The target is a DUF4348 domain-containing protein from Flavobacteriaceae, and the sequence shown may be a single domain of it. Its site is formed mostly by strands, with a few loop residues, and is approached by a 67-residue minibinder. All structures and binding outcomes here are computed predictions, and none has been measured experimentally.

Target sequence: MSKIFIKNITFLGLLIAFISCNNKPNHFEKNVHWEKFKINLDKNNIDYLIKNSFDSIKCVDCVPNETESLSSSIYIFKNYKNKFYNKDLLDKKEYSVYQDDLMIRINYGFEENYGNESHNIIYMFDKTEGNFLLTGMITIP

Starting binder: MSADDRYNLVPKEREILENFERRLRHLRRELAAAEAAGSPEAAEIARRIRDLERAKQRFLDFFAKPQ

The two are predicted to dock like this:
Amino acid sequence: MSKIFIKNITFLGLLIAFISCNNKPNHFEKNVHWEKFKINLDKNNIDYLIKNSFDSIKCVDCVPNETESLSSSIYIFKNYKNKFYNKDLLDKKEYSVYQDDLMIRINYGFEENYGNESHNIIYMFDKTEGNFLLTGMITIP
Amino acid sequence: MSADDRYNLVPKEREILENFERRLRHLRRELAAAEAAGSPEAAEIARRIRDLERAKQRFLDFFAKPQ
């Protein structure tokens, strides 16, 4: 067999192994949209965050003593960014992703009570005019 | 029945809903036992049920009307 044929077999073998590892990889495949959003949270790039969010978003439990979850995205990102995304809790936490043509759902699951009780933090994006915009976040007890 | 299309739940969120329902069933059994025993804990268990029912409804409402 030629060198080219052997090289092609090796590349295909690596690709297959990579796909098999990605069924439940070490979470090397992350959601590109969410990771970019998080980078801009870290940079405090308010213009990016607002442009990639609806004007009003649901942010459950973000504003203390607030009974309504719907808030201005500008207000949340300027005043309650750490409630929206708790860096200390989430930066090293693995998450699961659901994405289709209409939405992205980012789920952080917590099973610190020996798996009998769990709570979740979910970030939701909906597609509008070709872009995924943040619609909200919910903390589930 | 628990997978209400009105709420637009993805599979992980359906698991979360099932967990709410499981937790409520457990607490309702605990409440019935506490009431039968005359336990002073019955009021607290009832409060936990109401809180969990509100949390479940908040969860469903979050996914019912996308922005």

The site combines hydrophobic side chains (Y98, I122, M124, I138, I140 and P141) with charged ones (K58, D61 and R105). The binder meets it with an N-terminal loop and two helices. Each candidate is made from, and compared with, the best design so far, called the template. Mutations always refer to the binder.

## Candidate 1: R58K

R58K comes out ahead in the prediction. In binder helix 2, the arginine forms a salt bridge with target D61, and the lysine keeps it. The smaller charged group may suit the local geometry better, though the contacts do not explain the gain. R58K is carried into the template.

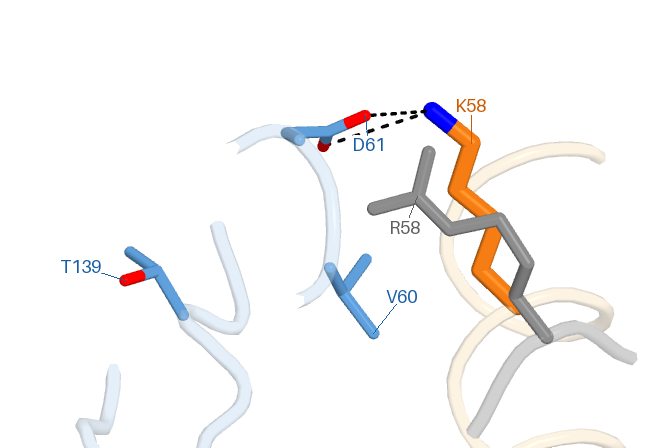
R58K beside target V60, D61 and T139, with the old side chain in gray, the new one in orange and target residues in blue. Dashes in these pictures mark polar contacts in a single prediction; the text follows the consensus of the predictions, so the two can differ.

## Candidate 2: F63N

F63N is expected to reduce affinity sharply. The helix 2 phenylalanine rests against target R105, I122 and M124, whereas the asparagine variant cannot be placed reliably on the target. A small polar amide is probably a poor substitute for a ring on this largely hydrophobic patch.

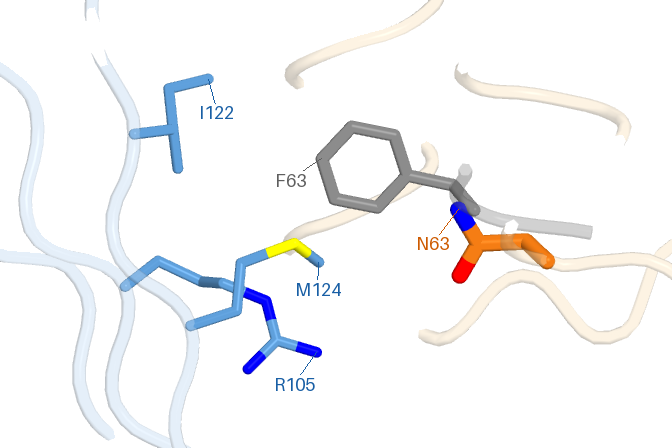
F63N with target R105, I122 and M124.

## Candidate 3: E13K+F20R

E13K+F20R falls far behind the template in the prediction. In helix 1, binder E13 pairs with target R105 and binder F20 lies against target I140; after mutation, no dependable binding mode emerges. Lysine would face a like charge, and arginine would bring charge to a hydrophobic contact. Either could be responsible.

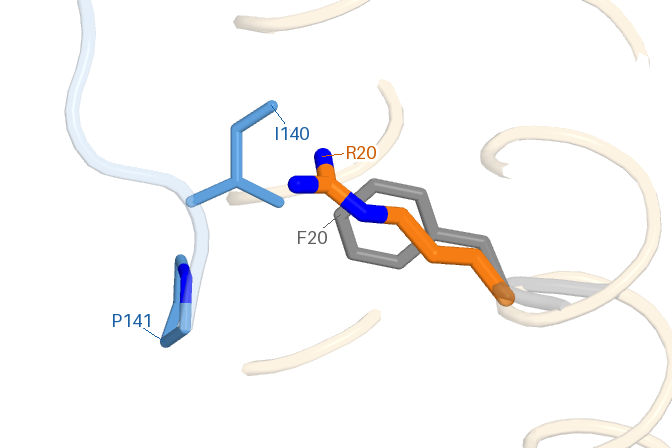
F20R near target I140 and P141, with the variant overlaid on the template's pose.

## Candidate 4: N8E+F20L

Together, N8E+F20L are expected to enhance affinity. Binder loop position 8 keeps its backbone hydrogen bond to target R105, and leucine at helix 1 position 20 preserves the hydrophobic contact with target I140.

The contacts change elsewhere. Binder Y7 settles against target M124 and D126, and binder A64 gains a backbone hydrogen bond to target K58. Binder R23, F62 and F63 lose their contacts with target E117, V60 and I122, respectively. A negative charge near target R105 may help seat the loop, but neither mutation can be credited alone. Both enter the template.

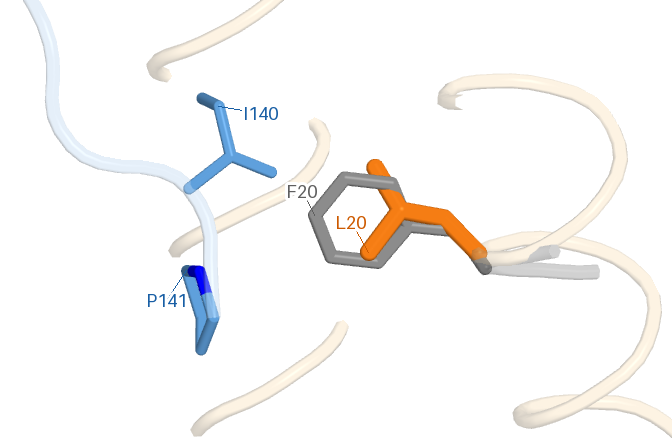
F20L with target I140 and P141.

## Candidate 5: E13V

E13V is expected to hurt badly. The helix 1 glutamate both lies against target R105 and forms a salt bridge with it, and with valine the model finds no convincing complex. Valine is short, uncharged and less favorable in a helix. The loss of the charge pair is a likely cause.

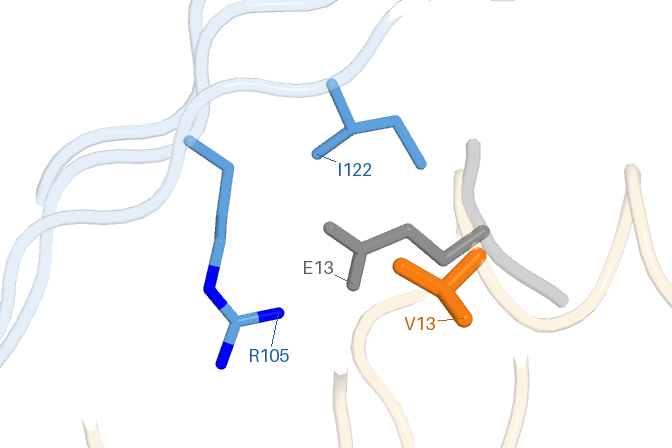
E13V near target R105 and I122, with the variant superimposed on the template's pose.

## Candidate 6: V10W+A55G

The prediction puts V10W+A55G far behind. In the binder loop, tryptophan retains the valine's contacts with target Y98 and R105 and extends to Q99 and D100. In helix 2, glycine only grazes target P141, against which the alanine sits.

Binder L52, K58 and F62 pick up contacts with target P141, V60 and I122, respectively, while binder Y7 loses target D126. The added contacts evidently do not compensate. The bulky ring may disturb the loop, or glycine may loosen the helix.

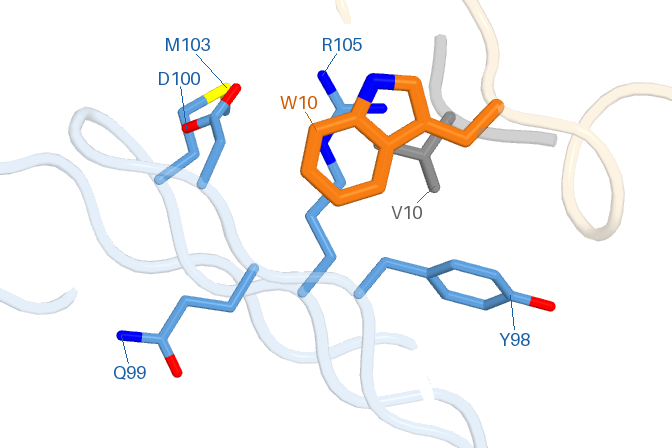
V10W with target Y98, Q99, D100, M103 and R105.

## Candidate 7: E8D+K58L

A large reduction in affinity is expected from E8D+K58L. The loop aspartate keeps the backbone hydrogen bond to target R105 and adds a salt bridge to it. The helix 2 leucine, however, gives up the salt bridge with target D61 and merely brushes target I138.

Binder R23 gains a salt bridge with target E117 and binder F63 regains target I122, but the contacts that binder Y7 and A64 acquired in candidate 4 disappear. These losses, or the broken charge pair, may outweigh the gains; the two mutations are not separated here.

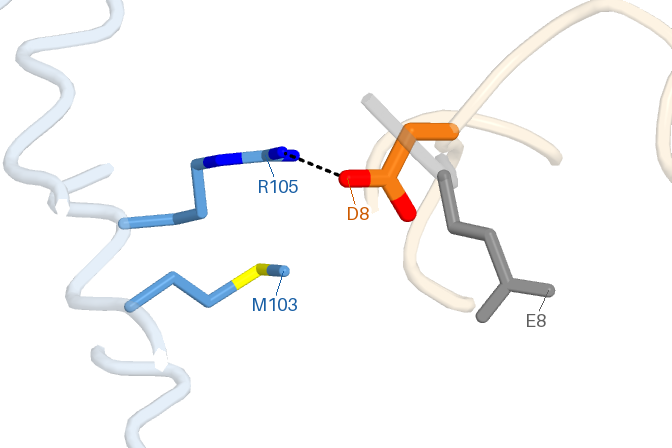
E8D with target M103 and R105.

## Candidate 8: F63W

F63W comes out behind in the prediction. Tryptophan keeps this helix 2 position against target R105 and M124 and also reaches I122, while binder K58 gains contact with target V60. The setback is milder than with asparagine, which suggests that the patch accepts an aromatic ring but fits phenylalanine better than the larger indole.

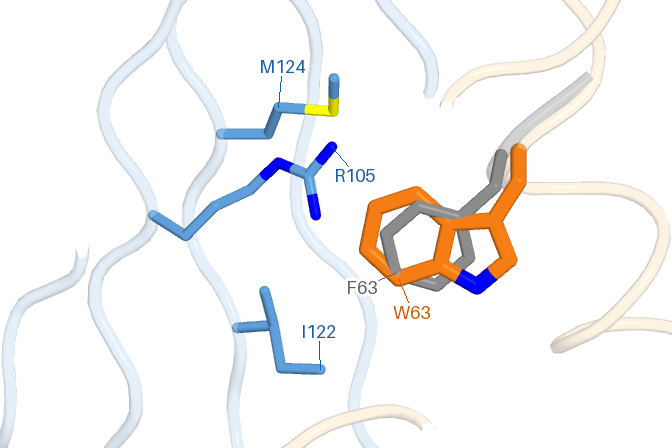
F63W with target R105, I122 and M124.

## Candidate 9: R23F+F63Q

R23F+F63Q is expected to hurt greatly. In helix 1, arginine donates a hydrogen bond to the backbone of target P141, whereas phenylalanine finds no stable partner. In helix 2, glutamine replaces the ring's packing against target R105 and M124 with a marginal contact to M124.

The binder shifts on the target. Its L52 meets target P141, while its E8 loses the hydrogen bond to target R105 and its E13 no longer lies against that arginine. The result agrees with a need for a nonpolar ring at position 63, although R23F may also contribute.

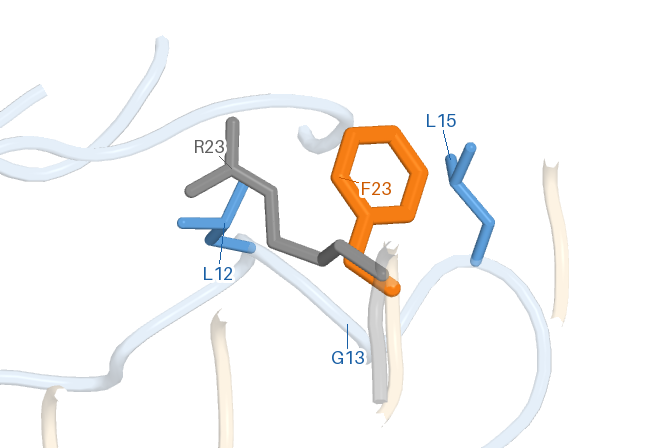
R23F with target L12, G13 and L15, the old binder being overlaid on the new pose.

## Candidate 10: E13W

With E13W, the design drops far behind in the prediction. The helix 1 glutamate that pairs with target R105 is removed, and the binder's placement becomes uncertain. Tryptophan can in principle stack on arginine, but here it fails as valine does, pointing to negative charge as the feature this position needs.

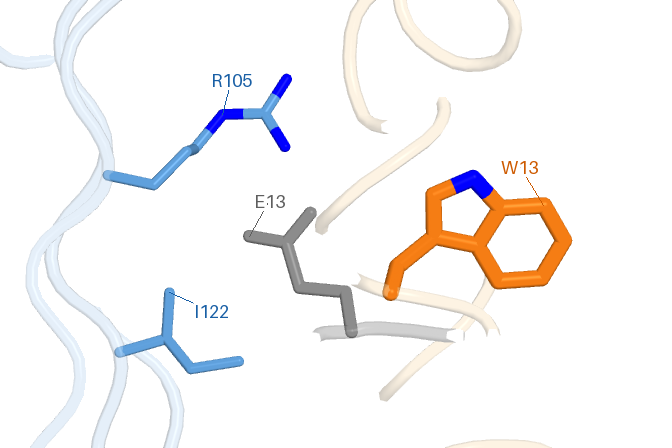
E13W near target R105 and I122, with the variant set onto the template's pose.

## Candidate 11: N19I+A55F

N19I+A55F is expected to reduce affinity substantially. Position 19 in helix 1 only skims target S118, whether asparagine or isoleucine. In helix 2, phenylalanine extends the alanine's contact with target P141 to I138 and I140, and binder F59 also reaches target I138.

Meanwhile, binder L20 loses target I140 and binder R23 loses its hydrogen bond to target P141. The new ring plausibly crowds helix 1 away from the target's C-terminus, though a cost from N19I cannot be excluded.

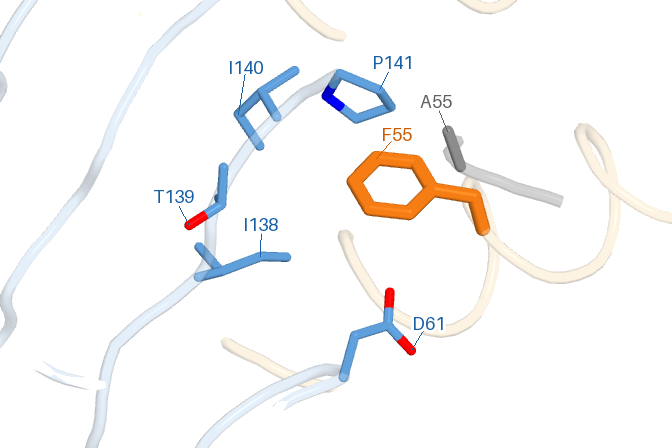
A55F with target D61, I138, T139, I140 and P141.

## Candidate 12: E8Q

E8Q is expected to hurt. Glutamine preserves the loop's backbone hydrogen bond to target R105 and roughly matches glutamate in size, but has no charge. Binder Y7 leaves target M124 and D126, and binder A64 loses its hydrogen bond to target K58. Binder R23 pairs with target E117 and binder F63 contacts target I122, without making up the difference.

The glutamate's charge therefore seems useful. The same contacts vanish in the aspartate-bearing candidate 7, so length may matter too.

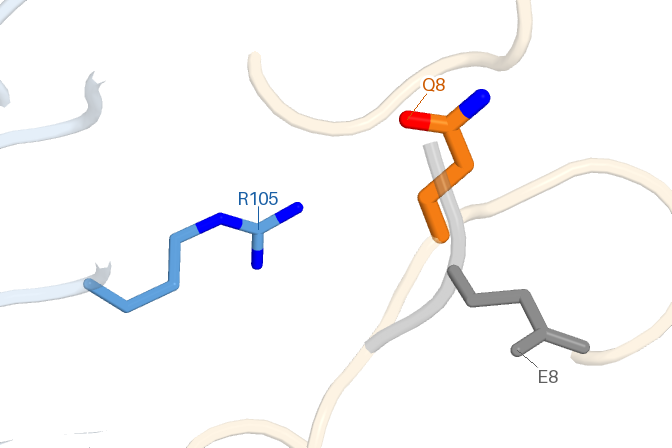
E8Q with target R105.

## Candidate 13: K12Q

In the prediction, K12Q lands far behind the template. The helix 1 lysine lies against target N107, whereas glutamine makes only glancing contacts with target S96, V97, Y98 and N107. Lysine's longer aliphatic chain or its charge may steady this end of the helix, but the contacts only partly explain so large an effect.

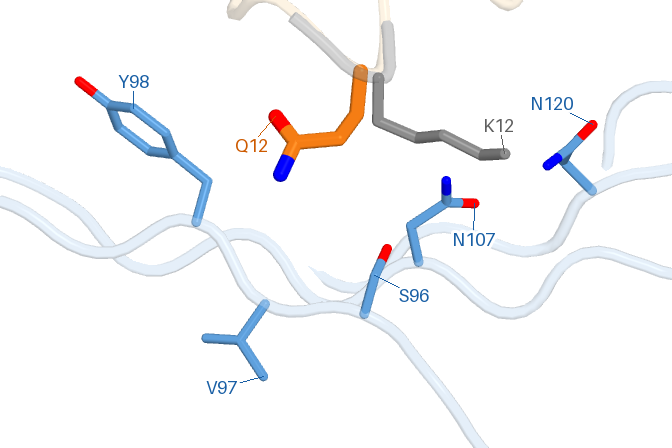
K12Q with target S96, V97, Y98, N107 and N120.

## Candidate 14: L20I+F62L

Affinity is expected to fall steeply with L20I+F62L. In the template, L20 of helix 1 touches target I140. Binder F62 of helix 2 nestles among target K58, M124, G136, M137 and I138, and forms a backbone hydrogen bond to that lysine. The variant has no reliable bound arrangement. Leucine probably cannot fill the space the ring occupies, and beta-branched isoleucine may add a penalty in helix 1.

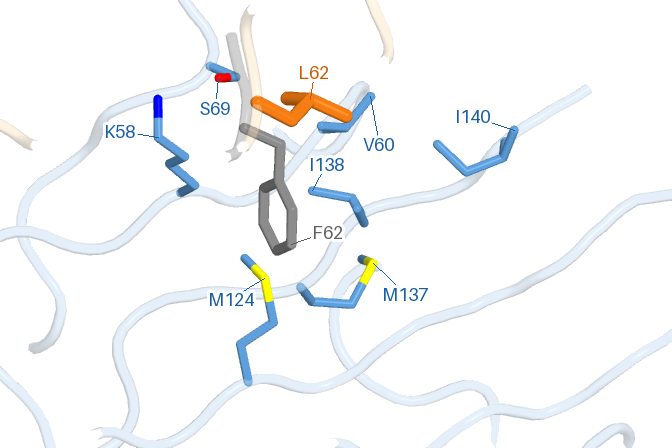
F62L with target K58, V60, S69, M124, M137, I138 and I140.

## Candidate 15: P11S

P11S finishes behind the template in the prediction. At the start of helix 1, proline sits against the ring of target Y98, while serine makes no lasting contact. Binder F62 and F63 regain target V60 and I122, respectively, but binder Y7 loses target M124 and D126, and binder A64 loses target K58. Proline likely supplies both a nonpolar surface and a rigidity that positions the preceding loop.

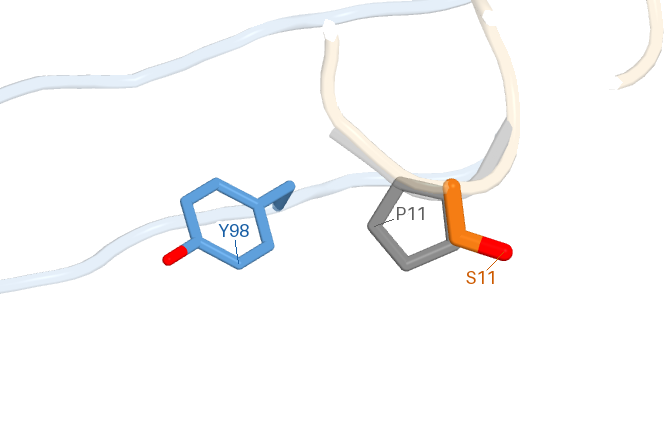
P11S with target Y98.

## Candidate 16: L9N+F59I

L9N+F59I is expected to hurt severely. In the template, loop residue L9 has only a slight contact with target R105, and F59 of helix 2 rests on target I140. The model cannot dock the variant with confidence. Losing the aromatic contact is a plausible cause, but the polar loop mutation may share the blame.

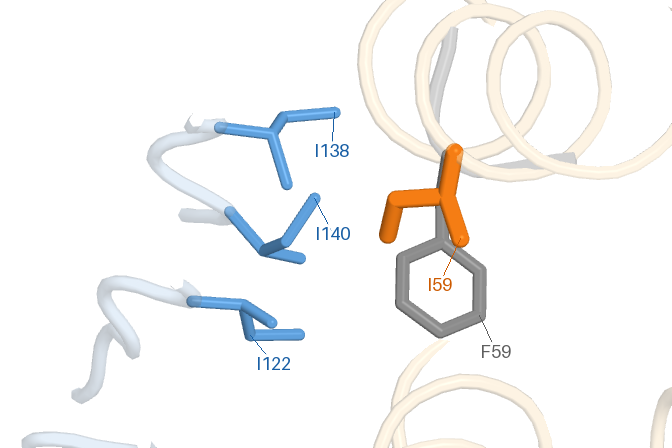
F59I near target I122, I138 and I140, with the variant overlaid on the template's pose.

## The final design

The best design is candidate 4, which carries N8E+F20L+R58K. It comes out far ahead of the starting binder in the prediction, and its interface is modelled with confidence.

Final binder: MSADDRYELVPKEREILENLERRLRHLRRELAAAEAAGSPEAAEIARRIRDLERAKQKFLDFFAKPQ

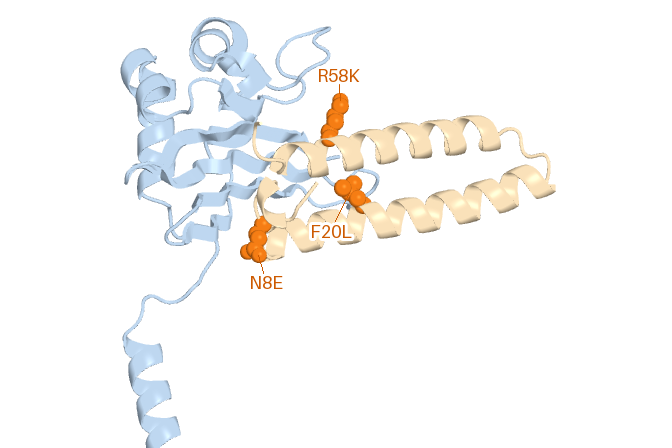
The whole final complex, with the target in pale blue, the binder in pale orange and the side chains that differ from the start as orange spheres.

## What the target wants from a binder

The predictions favor acidic residues around target R105. Binder E13 supplies the salt bridge, and position 8, which bonds through its backbone, does better as glutamate than as glutamine. Nearby, they favor binder P11 against target Y98 and binder K12 against target N107. Opposite target D61, lysine is preferred to arginine at binder position 58.

On the hydrophobic surface, the predictions favor phenylalanine at binder position 63, against target M124 and R105. Paired mutations suggest, less directly, keeping binder F59 and F62 aromatic, V10 and A55 compact, and R23 available to bond with the backbone of target P141. Leucine serves at binder position 20, against target I140. The best model also has binder Y7 against target M124 and hydrogen-bonded to target D126, with the backbone of binder D61, F62 and A64 bonded to target K58.

The predictions disfavor removing the charge pairs, putting polar side chains at position 63, and adding bulk merely to touch more of the target: the candidates with larger rings at binder positions 10, 55 and 63 all gain contacts and still come out behind.